Scientist: One glutamate stands out at this site: an acidic side chain on a target strand, with a lysine next to it. The target is the L,D-TPase catalytic domain-containing protein from Bacillota, and the binder is a 73-residue minibinder. Here are both chains, starting with the target.
Target sequence: MKKHIVVNLKNMRLSYFEEDTFIKEYSIGIGKPPTPTPPGNYQVLEKLTFDSPAASEWDFGSRRLVLSSDKTCLHGSWNGPVEGYVSGGCVRMYNPDIEELFDKVEIGTAVSMVEG
Starting binder: GEYDYEAALSDLLEYQKKRFPNGILLSYRLDPVESEKEDERYVLVTFYMLVPDKDGTKWGYAKIERTAKVPKQ

Co-folded model of the target and the binder:
């Protein structure tokens, strides 16, 4: 099954697709102006699950999707904030939202980050 | 040559040790990944780690899934 993600950096929405069919959209946070989330075409390289804040040096929340980029990823948050221009470049999601997305995506899933 | 799954596992484990220097590997799993190319093989490696916080007073569980190309020996 073909799966892909589109991150819209203008409206701060993440859309998930199966076989080019829209499935669901999520509210997100993105990089602050000094460290903007870079537009581009990436792939999911790793999937990480954390059961608590203690399992991670940084606040990645309950899930992290590492991308084919050294400047951005998708992750949750234990402590917020989530939405807005809040990160150092990664895309933040509420834990329940990334948990749902995480269960649907595979390593190699395409992720396009677009300026709108 | 034969596909060297041990080398692929070793490379990925080294990366996780740099990421989690005080972590403890509890177990791992290797799952073959289908490839359309006959001369290439990939493996899905899953690591199950116990990772301490900065002070070493609390421990959390981390599960890491990553695919690697299996080198030919």
């Amino acid at each position: 099954m073909k799966k892909h993600i589109v991150v819209n950096l203008k409206n701060m929405r993440l859309s998930y697709f199966e076989e080019d069919t829209f499935i669901k959209e999520y509210s997100i946070g993105i990089g602050k102006p000094p460290t903007p989330t870079p537009p581009g075409n990436y792939q999911v390289l790793e999937k990480l699950t954390f059961d608590s804040p203690a399992a991670s040096e940084w606040d990645f929340g309950s899930r992290r999707l590492v991308l084919s980029s050294d400047k951005t990823c998708l992750h949750g948050s234990w402590n917020g904030p989530v939405e807005g221009y809040v990160s150092g470049g990664c895309v933040r999601m509420y834990n329940p939202d990334i948990e749902e997305l995480f269960d649907k995506v595979e390593i190699g899933t395409a992720v396009s980050m677009v300026e709108g | 040559g034969e596909y060297d799954y041990e080398a692929a596992l070793s490379d990925l484990l080294e990366y996780q040790k740099k990421r989690f220097p005080n972590g403890i590997l509890l177990s791992y799993r290797l799952d073959p990944v289908e490839s359309e190319k006959e001369d290439e093989r990939y493996v899905l490696v899953t690591f199950y780690m116990l990772v301490p916080d900065k002070d070493g007073t609390k421990w959390g569980y981390a599960k890491i899934e990553r695919t690697a190309k299996v080198p030919k020996q």

Colleague: That glutamate is the target's Glu46. In the starting model, the binder's Gln16, Arg19 and Arg66 all engage it. Beside them, binder strand 3 pairs with the target strand running from Leu45 to Phe50. All of this, structures and binding effects alike, is computed, and no experiment has tested it.

Scientist: The first trial makes one mutation in binder strand 3, Tyr61Pro. How does it do?

Colleague: It ranks lower than the starting design, which stays the running best. Tyr61 forms backbone hydrogen bonds with the target's Asp51 and rests its side chain there. Pro61 keeps the side-chain contact but loses the hydrogen bonds, probably because proline has no backbone N–H. A new contact between the binder's Lys58 and the target's Ala54 doesn't make up for it.

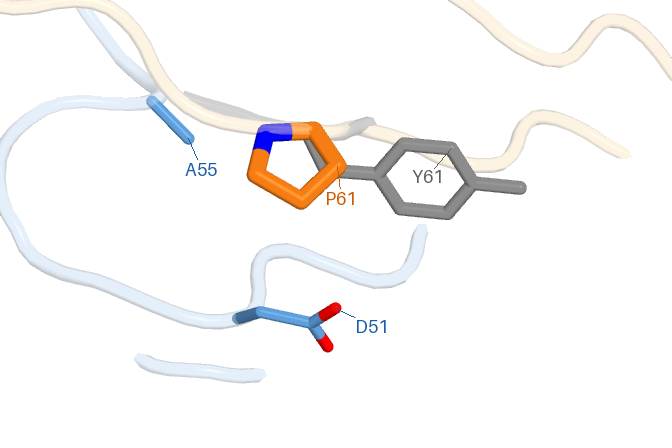
Tyr61Pro near target residues Asp51 and Ala55, with the old side chain in gray, the new one in orange and the target's residues in blue. Here and below, any dashes link polar atoms that lie close in one sampled model; only those that persist from model to model count as bonds in the text.

Scientist: Next is Glu65Asp, further along the same strand. The charge stays and the side chain gets shorter.

Colleague: Predicted binding is weaker, so the mutation is dropped. Glu65 pairs with the target's Lys47 through its backbone and also lays its side chain against that lysine. Asp65 keeps only the backbone pairing. The likely reason is reach: aspartate is one carbon shorter.

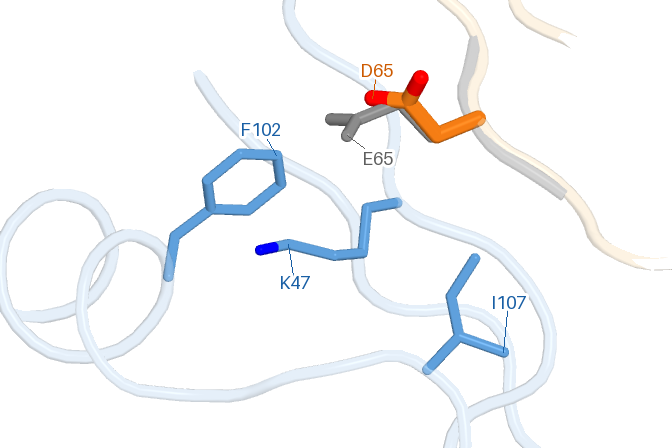
Glu65Asp, with target residues Lys47, Phe102 and Ile107.

Scientist: What about the opposite swap in a loop, Asp55Glu?

Colleague: No real change in rank, and the running best stays. Neither Asp55 nor Glu55 has a steady contact with the target, which probably explains the flat result.

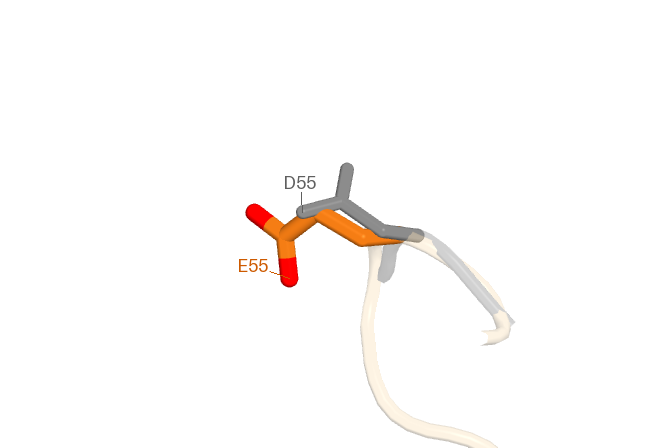
Asp55Glu, with no target residue close enough to be drawn.

Scientist: The next trial combines three mutations: Tyr15Asn in helix 1, Asp53Met in a loop and Gly60Ile in strand 3.

Colleague: The triple is predicted to bind much more weakly, and it is not kept. Before the change, Asp53 sits against the target's Ala54, Tyr15 lightly meets Glu46, and Gly60 skims the stretch from Asp51 to Ala55. Afterward the model finds no trustworthy placement, so there are no new contacts to compare. The bulk added at Gly60 may be a problem, but the trial can't separate the three.

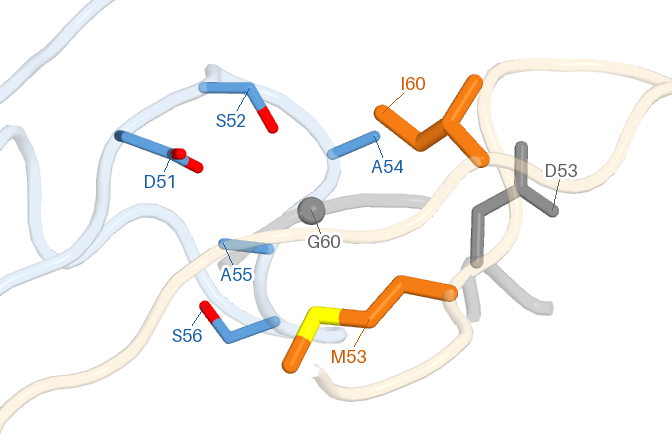
Asp53Met and Gly60Ile, with target residues Asp51, Ser52, Ala54, Ala55 and Ser56.

Scientist: Now three in strand 3: Ile64Val/Arg66Trp/Thr67Leu.

Colleague: This one ranks lower, and the starting design still leads. Val64 stays against the target's Leu48, as Ile64 does. Trp66 still touches Glu46 but gives up arginine's salt bridge, and Leu67 has a looser hold on Ile107 than Thr67. Gln16 also loses its hydrogen bond to Glu46, while Lys63 gains contact with Thr49. Losing the positive charge opposite Glu46 is a plausible cause, though not an isolated one.

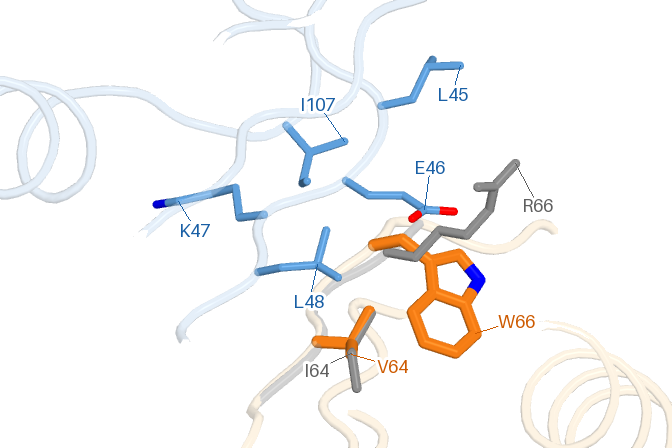
Arg66Trp and Ile64Val, with target residues Leu45, Glu46, Lys47, Leu48 and Ile107.

Scientist: And Val45Ile, in strand 2?

Colleague: It ranks about level, so nothing is carried forward. Position 45 has no steady target contact with either side chain, so a slightly larger nonpolar group probably has little to act on.

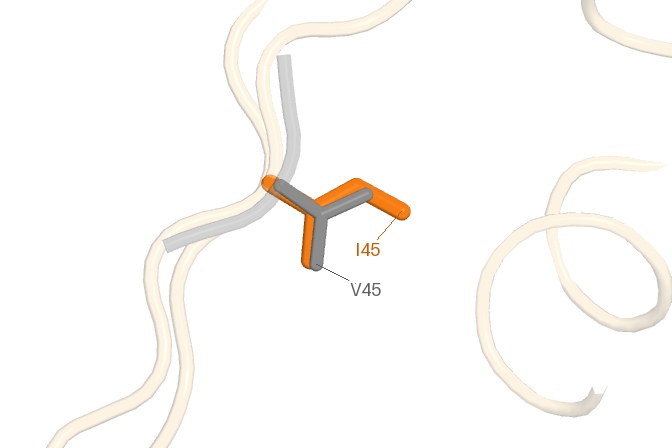
Val45Ile, with no target residue close enough to be drawn.

Scientist: The next triple is Tyr15Lys/Tyr61Ile/Ala62Val, one in helix 1 and two in strand 3.

Colleague: It ranks higher, and all three mutations enter the new running best. Ile61 keeps the backbone hydrogen bonds to Asp51 but not tyrosine's side-chain contact. Val62 reaches both Leu48 and Phe50, where Ala62 meets only Phe50. On the other side, Lys15 has no steady contact, Gln16 loses its hydrogen bond to Glu46, and Glu65 no longer lies against Lys47. The contacts don't explain the gain, and the credit can't be divided.

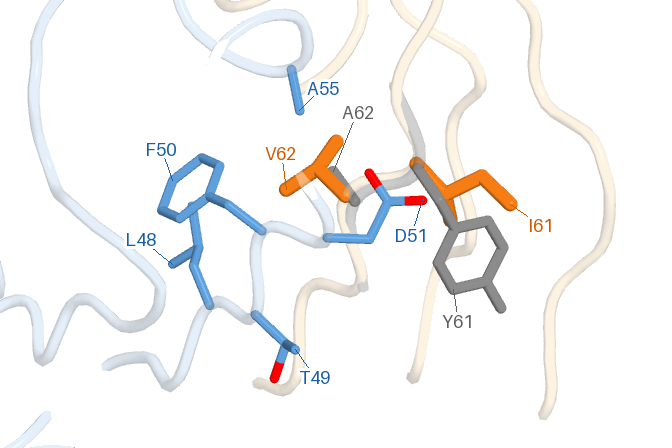
Tyr61Ile and Ala62Val, with target residues Leu48, Thr49, Phe50, Asp51 and Ala55.

Scientist: Back to position 65 on that new background, with Glu65Arg.

Colleague: Predicted binding is much weaker, and the mutation is rejected. Glu65 pairs with Lys47 through its backbone here, but with Arg65 the model no longer settles on a reliable placement. A positive side chain beside the target's lysine probably meets repulsion.

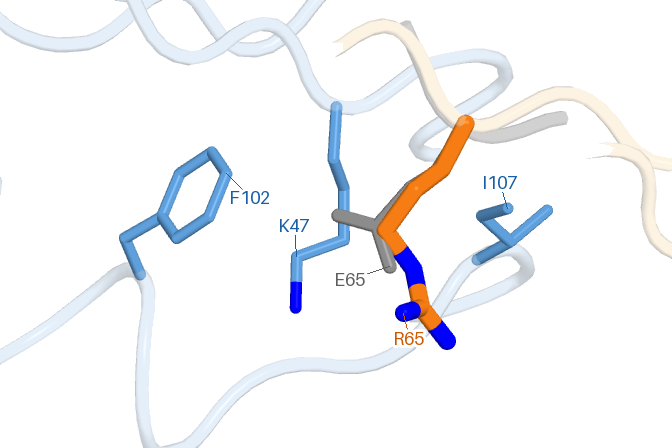
Glu65Arg laid onto the earlier design's pose, with target residues Lys47, Phe102 and Ile107.

Scientist: Then Gln16Asp in helix 1, which puts a negative charge near Glu46.

Colleague: It is predicted to bind more tightly, and Asp16 joins the running best. That is surprising, since Gln16 only grazes Glu46 while Asp16 brings a like charge close to it. Elsewhere, Glu65 regains its contact with Lys47 and Thr67 loosens from Ile107. These contacts don't clearly account for the improvement.

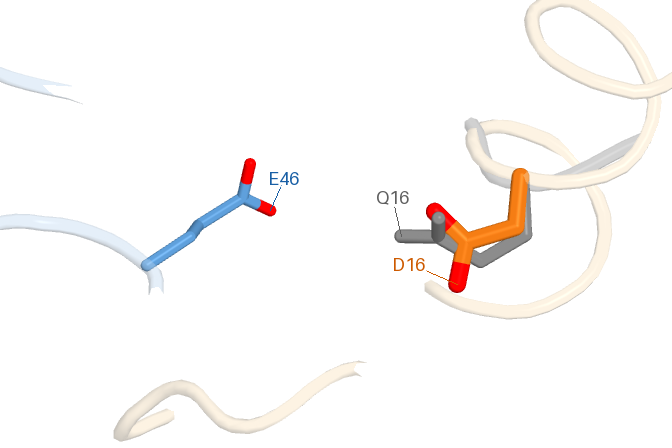
Gln16Asp, with target residue Glu46.

Scientist: What if the loop charge at position 53 goes, with Asp53Ala?

Colleague: The rank hardly moves, so Asp53 stays. Both side chains rest against the target's Ala54. The charge seems to matter little there, perhaps because its neighbor is a small nonpolar residue.

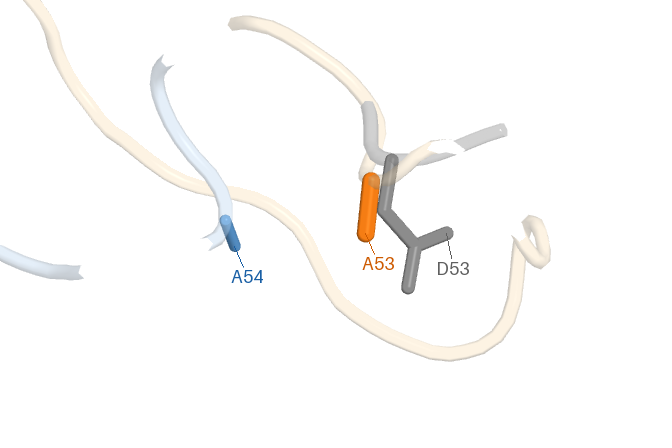
Asp53Ala, with target residue Ala54.

Scientist: Val62Ala takes one of the carried mutations back to the original residue.

Colleague: It comes out about even, and Val62 is kept. Ala62 still meets Phe50 but not Leu48. Arg19 picks up contact with Leu48 and Ile61 with Asp51, while Glu65 loses its side-chain contact with Lys47. The gains and losses may roughly cancel.

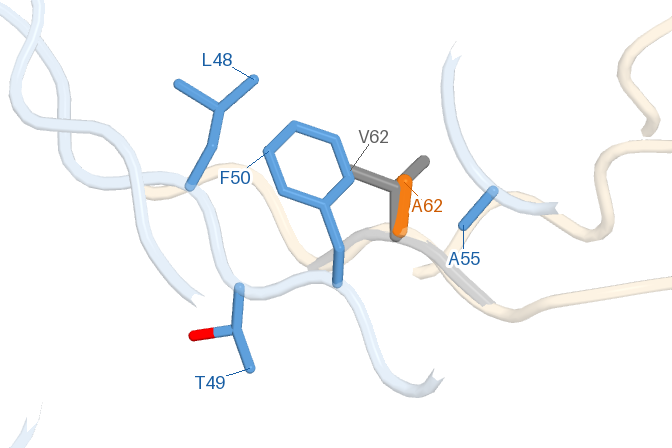
Val62Ala, with target residues Leu48, Thr49, Phe50 and Ala55.

Scientist: Next come Val51Phe in strand 2, Asp53Phe in the loop and Ile61Arg in strand 3.

Colleague: Together they rank lower, and the running best is unchanged. Phe51 still meets Ala55, Phe53 still meets Ala54, and Arg61 keeps its backbone bonds while adding a salt bridge with Asp51. On contacts alone this looks like a gain, so they don't explain the drop.

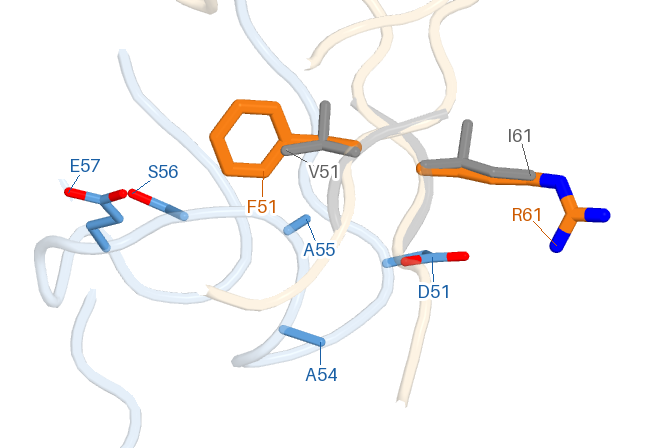
Ile61Arg and Val51Phe, with target residues Asp51, Ala54, Ala55, Ser56 and Glu57.

Scientist: And Glu6Met/Ile61Thr/Thr67Leu?

Colleague: There is no clear difference, so none is adopted. Position 6 has no steady target contact either way. Thr61 retains the backbone bonds to Asp51 and adds another hydrogen bond, and Leu67 sits more firmly on Ile107 than Thr67. Those extra contacts bring no predicted advantage.

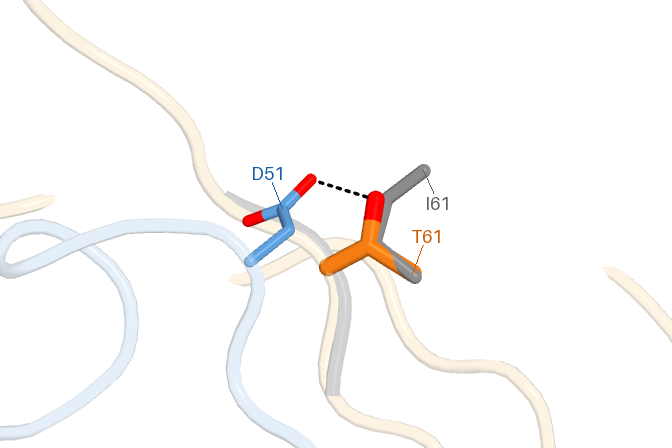
Ile61Thr, with target residue Asp51.

Scientist: Now Arg19Asp in helix 1, with Val51Ala and Lys58Pro.

Colleague: The triple is predicted to bind far more weakly and is set aside. Arg19 forms a salt bridge with Glu46, despite lying near the target's Arg64. Asp19 instead puts a negative charge beside Glu46, a likely source of repulsion. Ala51 has a weaker hold on Ala55 than Val51, and Pro58 touches Ala54 as lightly as Lys58. Asp53 also loses Ala54, while Ile61 and Thr67 gain contacts with Asp51 and Ile107. The charge reversal is the leading suspect, but it isn't tested alone.

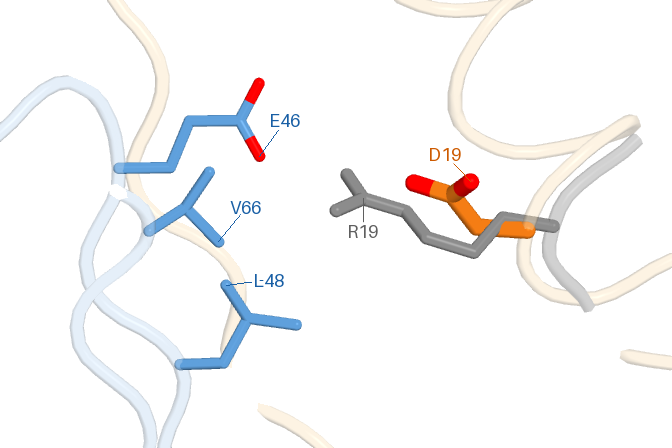
Arg19Asp, with target residues Glu46, Leu48 and Val66.

Scientist: What about Ser27Ala/Val62Ala/Thr67Leu?

Colleague: Predicted binding is essentially unchanged, and the running best stands. Position 27 is away from steady contact. Ala62 keeps Phe50 and gives up Leu48, while Leu67 gains a firmer contact with Ile107. One nonpolar contact may offset the other.

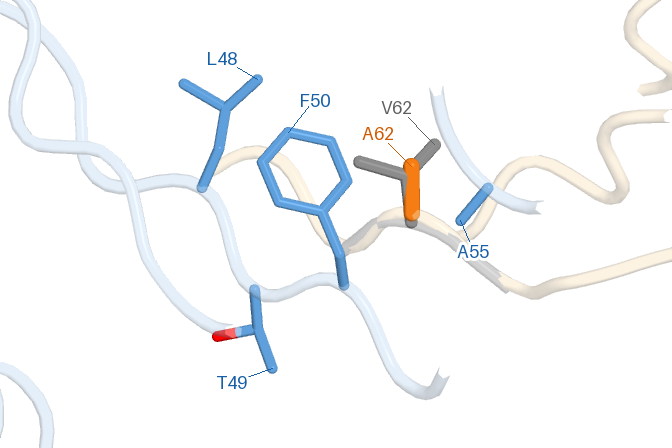
Val62Ala, with target residues Leu48, Thr49, Phe50 and Ala55.

Scientist: Then Phe20Leu and Asp53Lys in loops, with Arg66Ile in strand 3.

Colleague: This ranks much lower, and none of it is kept. Phe20 rests on the target's Phe50, but Leu20 has no steady contact. Lys53 only brushes Ala54. Ile66 trades the salt bridge with Glu46 for contact with Leu48. The whole binder shifts, and Ile61 loses its backbone pairing with Asp51. Losing both an aromatic contact and a charge pair could contribute, but the shares are unknown.

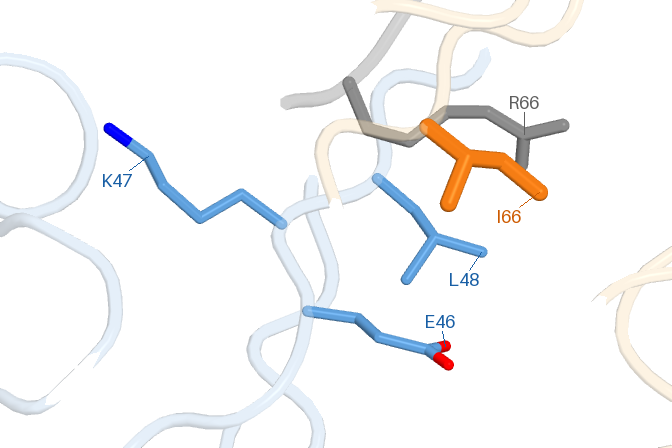
Arg66Ile, with the old binder laid onto the new pose and target residues Glu46, Lys47 and Leu48.

Scientist: Position 62 again, this time with Val62Tyr.

Colleague: It is predicted to bind more weakly, so Val62 remains. Tyr62 still meets Phe50 but loses Leu48. Val51 and Asp53 also come away from Ala55 and Ala54. Tyrosine is probably too bulky for this spot.

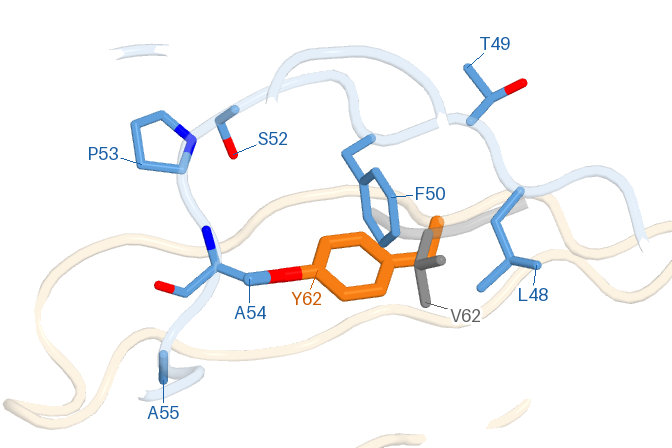
Val62Tyr, with target residues Leu48, Thr49, Phe50, Ser52, Pro53, Ala54 and Ala55.

Scientist: And Leu44Met in strand 2?

Colleague: It ranks about the same, so Leu44 stays. Met44 makes a firmer contact with Ile107 than Leu44, and Thr67 joins it there, yet the prediction doesn't improve. The contacts don't say why.

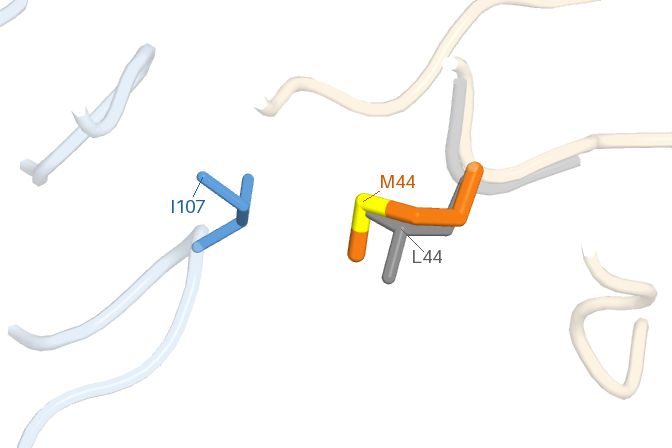
Leu44Met, with target residue Ile107.

Scientist: What do Phe20Tyr, Lys54Glu and Ile64Tyr do together?

Colleague: Predicted binding is much weaker, and all three are turned down. In the running best, Phe20 rests on Phe50, Ile64 on Leu48, and Lys54 lightly meets the target's Glu57. The variant has no dependable placement, so its contacts can't be read. Adding polar hydroxyls at two nonpolar contacts may hurt, but the trial doesn't isolate any one mutation.

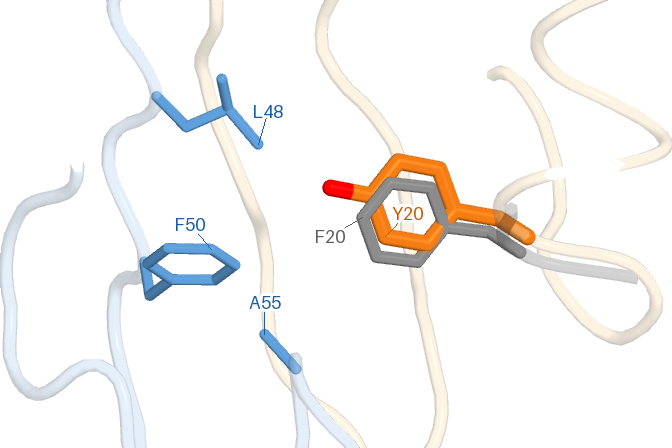
Phe20Tyr laid onto the earlier design's pose, with target residues Leu48, Phe50 and Ala55.

Scientist: Which design ends up best overall?

Colleague: The one carrying Tyr15Lys, Gln16Asp, Tyr61Ile and Ala62Val. It ranks higher than the start, and its modeled interface is confident.
Final binder: GEYDYEAALSDLLEKDKKRFPNGILLSYRLDPVESEKEDERYVLVTFYMLVPDKDGTKWGIVKIERTAKVPKQ

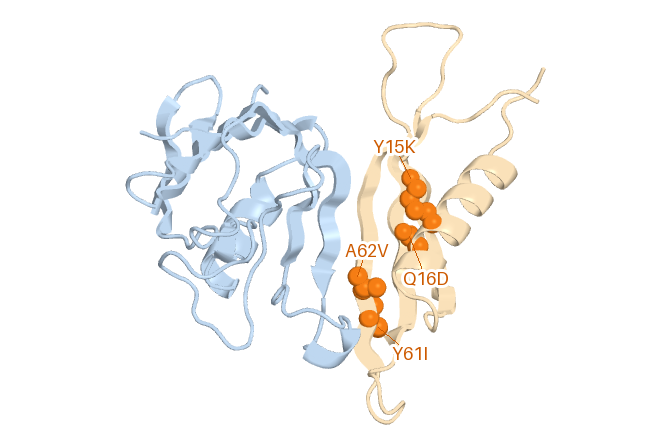
The whole final complex, with the target in pale blue, the binder in pale orange and the side chains that differ from the start as orange spheres.

Scientist: So what does this target want from a binder?

Colleague: Above all, the predictions favor a strand that pairs cleanly with the target's edge. Positions 61, 63 and 65 do this through their backbones, meeting Asp51, Thr49 and Lys47. Position 61 accepts isoleucine or threonine, but proline should be avoided.

Side chains matter most clearly at 65, which favors a full-length glutamate beside Lys47: aspartate ranks lower and arginine much lower. Position 62 favors a small nonpolar residue, with alanine and valine about equal and tyrosine too much.

Arginines at 19 and 66 suit Glu46, and nonpolar residues at 20, 51 and 64 suit Phe50, Ala55 and Leu48. The evidence there is softer, because those positions change only in combinations. Position 53 tolerates alanine, while larger replacements appear only in weaker combinations.

Asp16 is the caution against relying on charge rules alone: it ranks higher despite sitting near Glu46. Extra contacts aren't a guarantee either, as the trials at 44 and 61 show.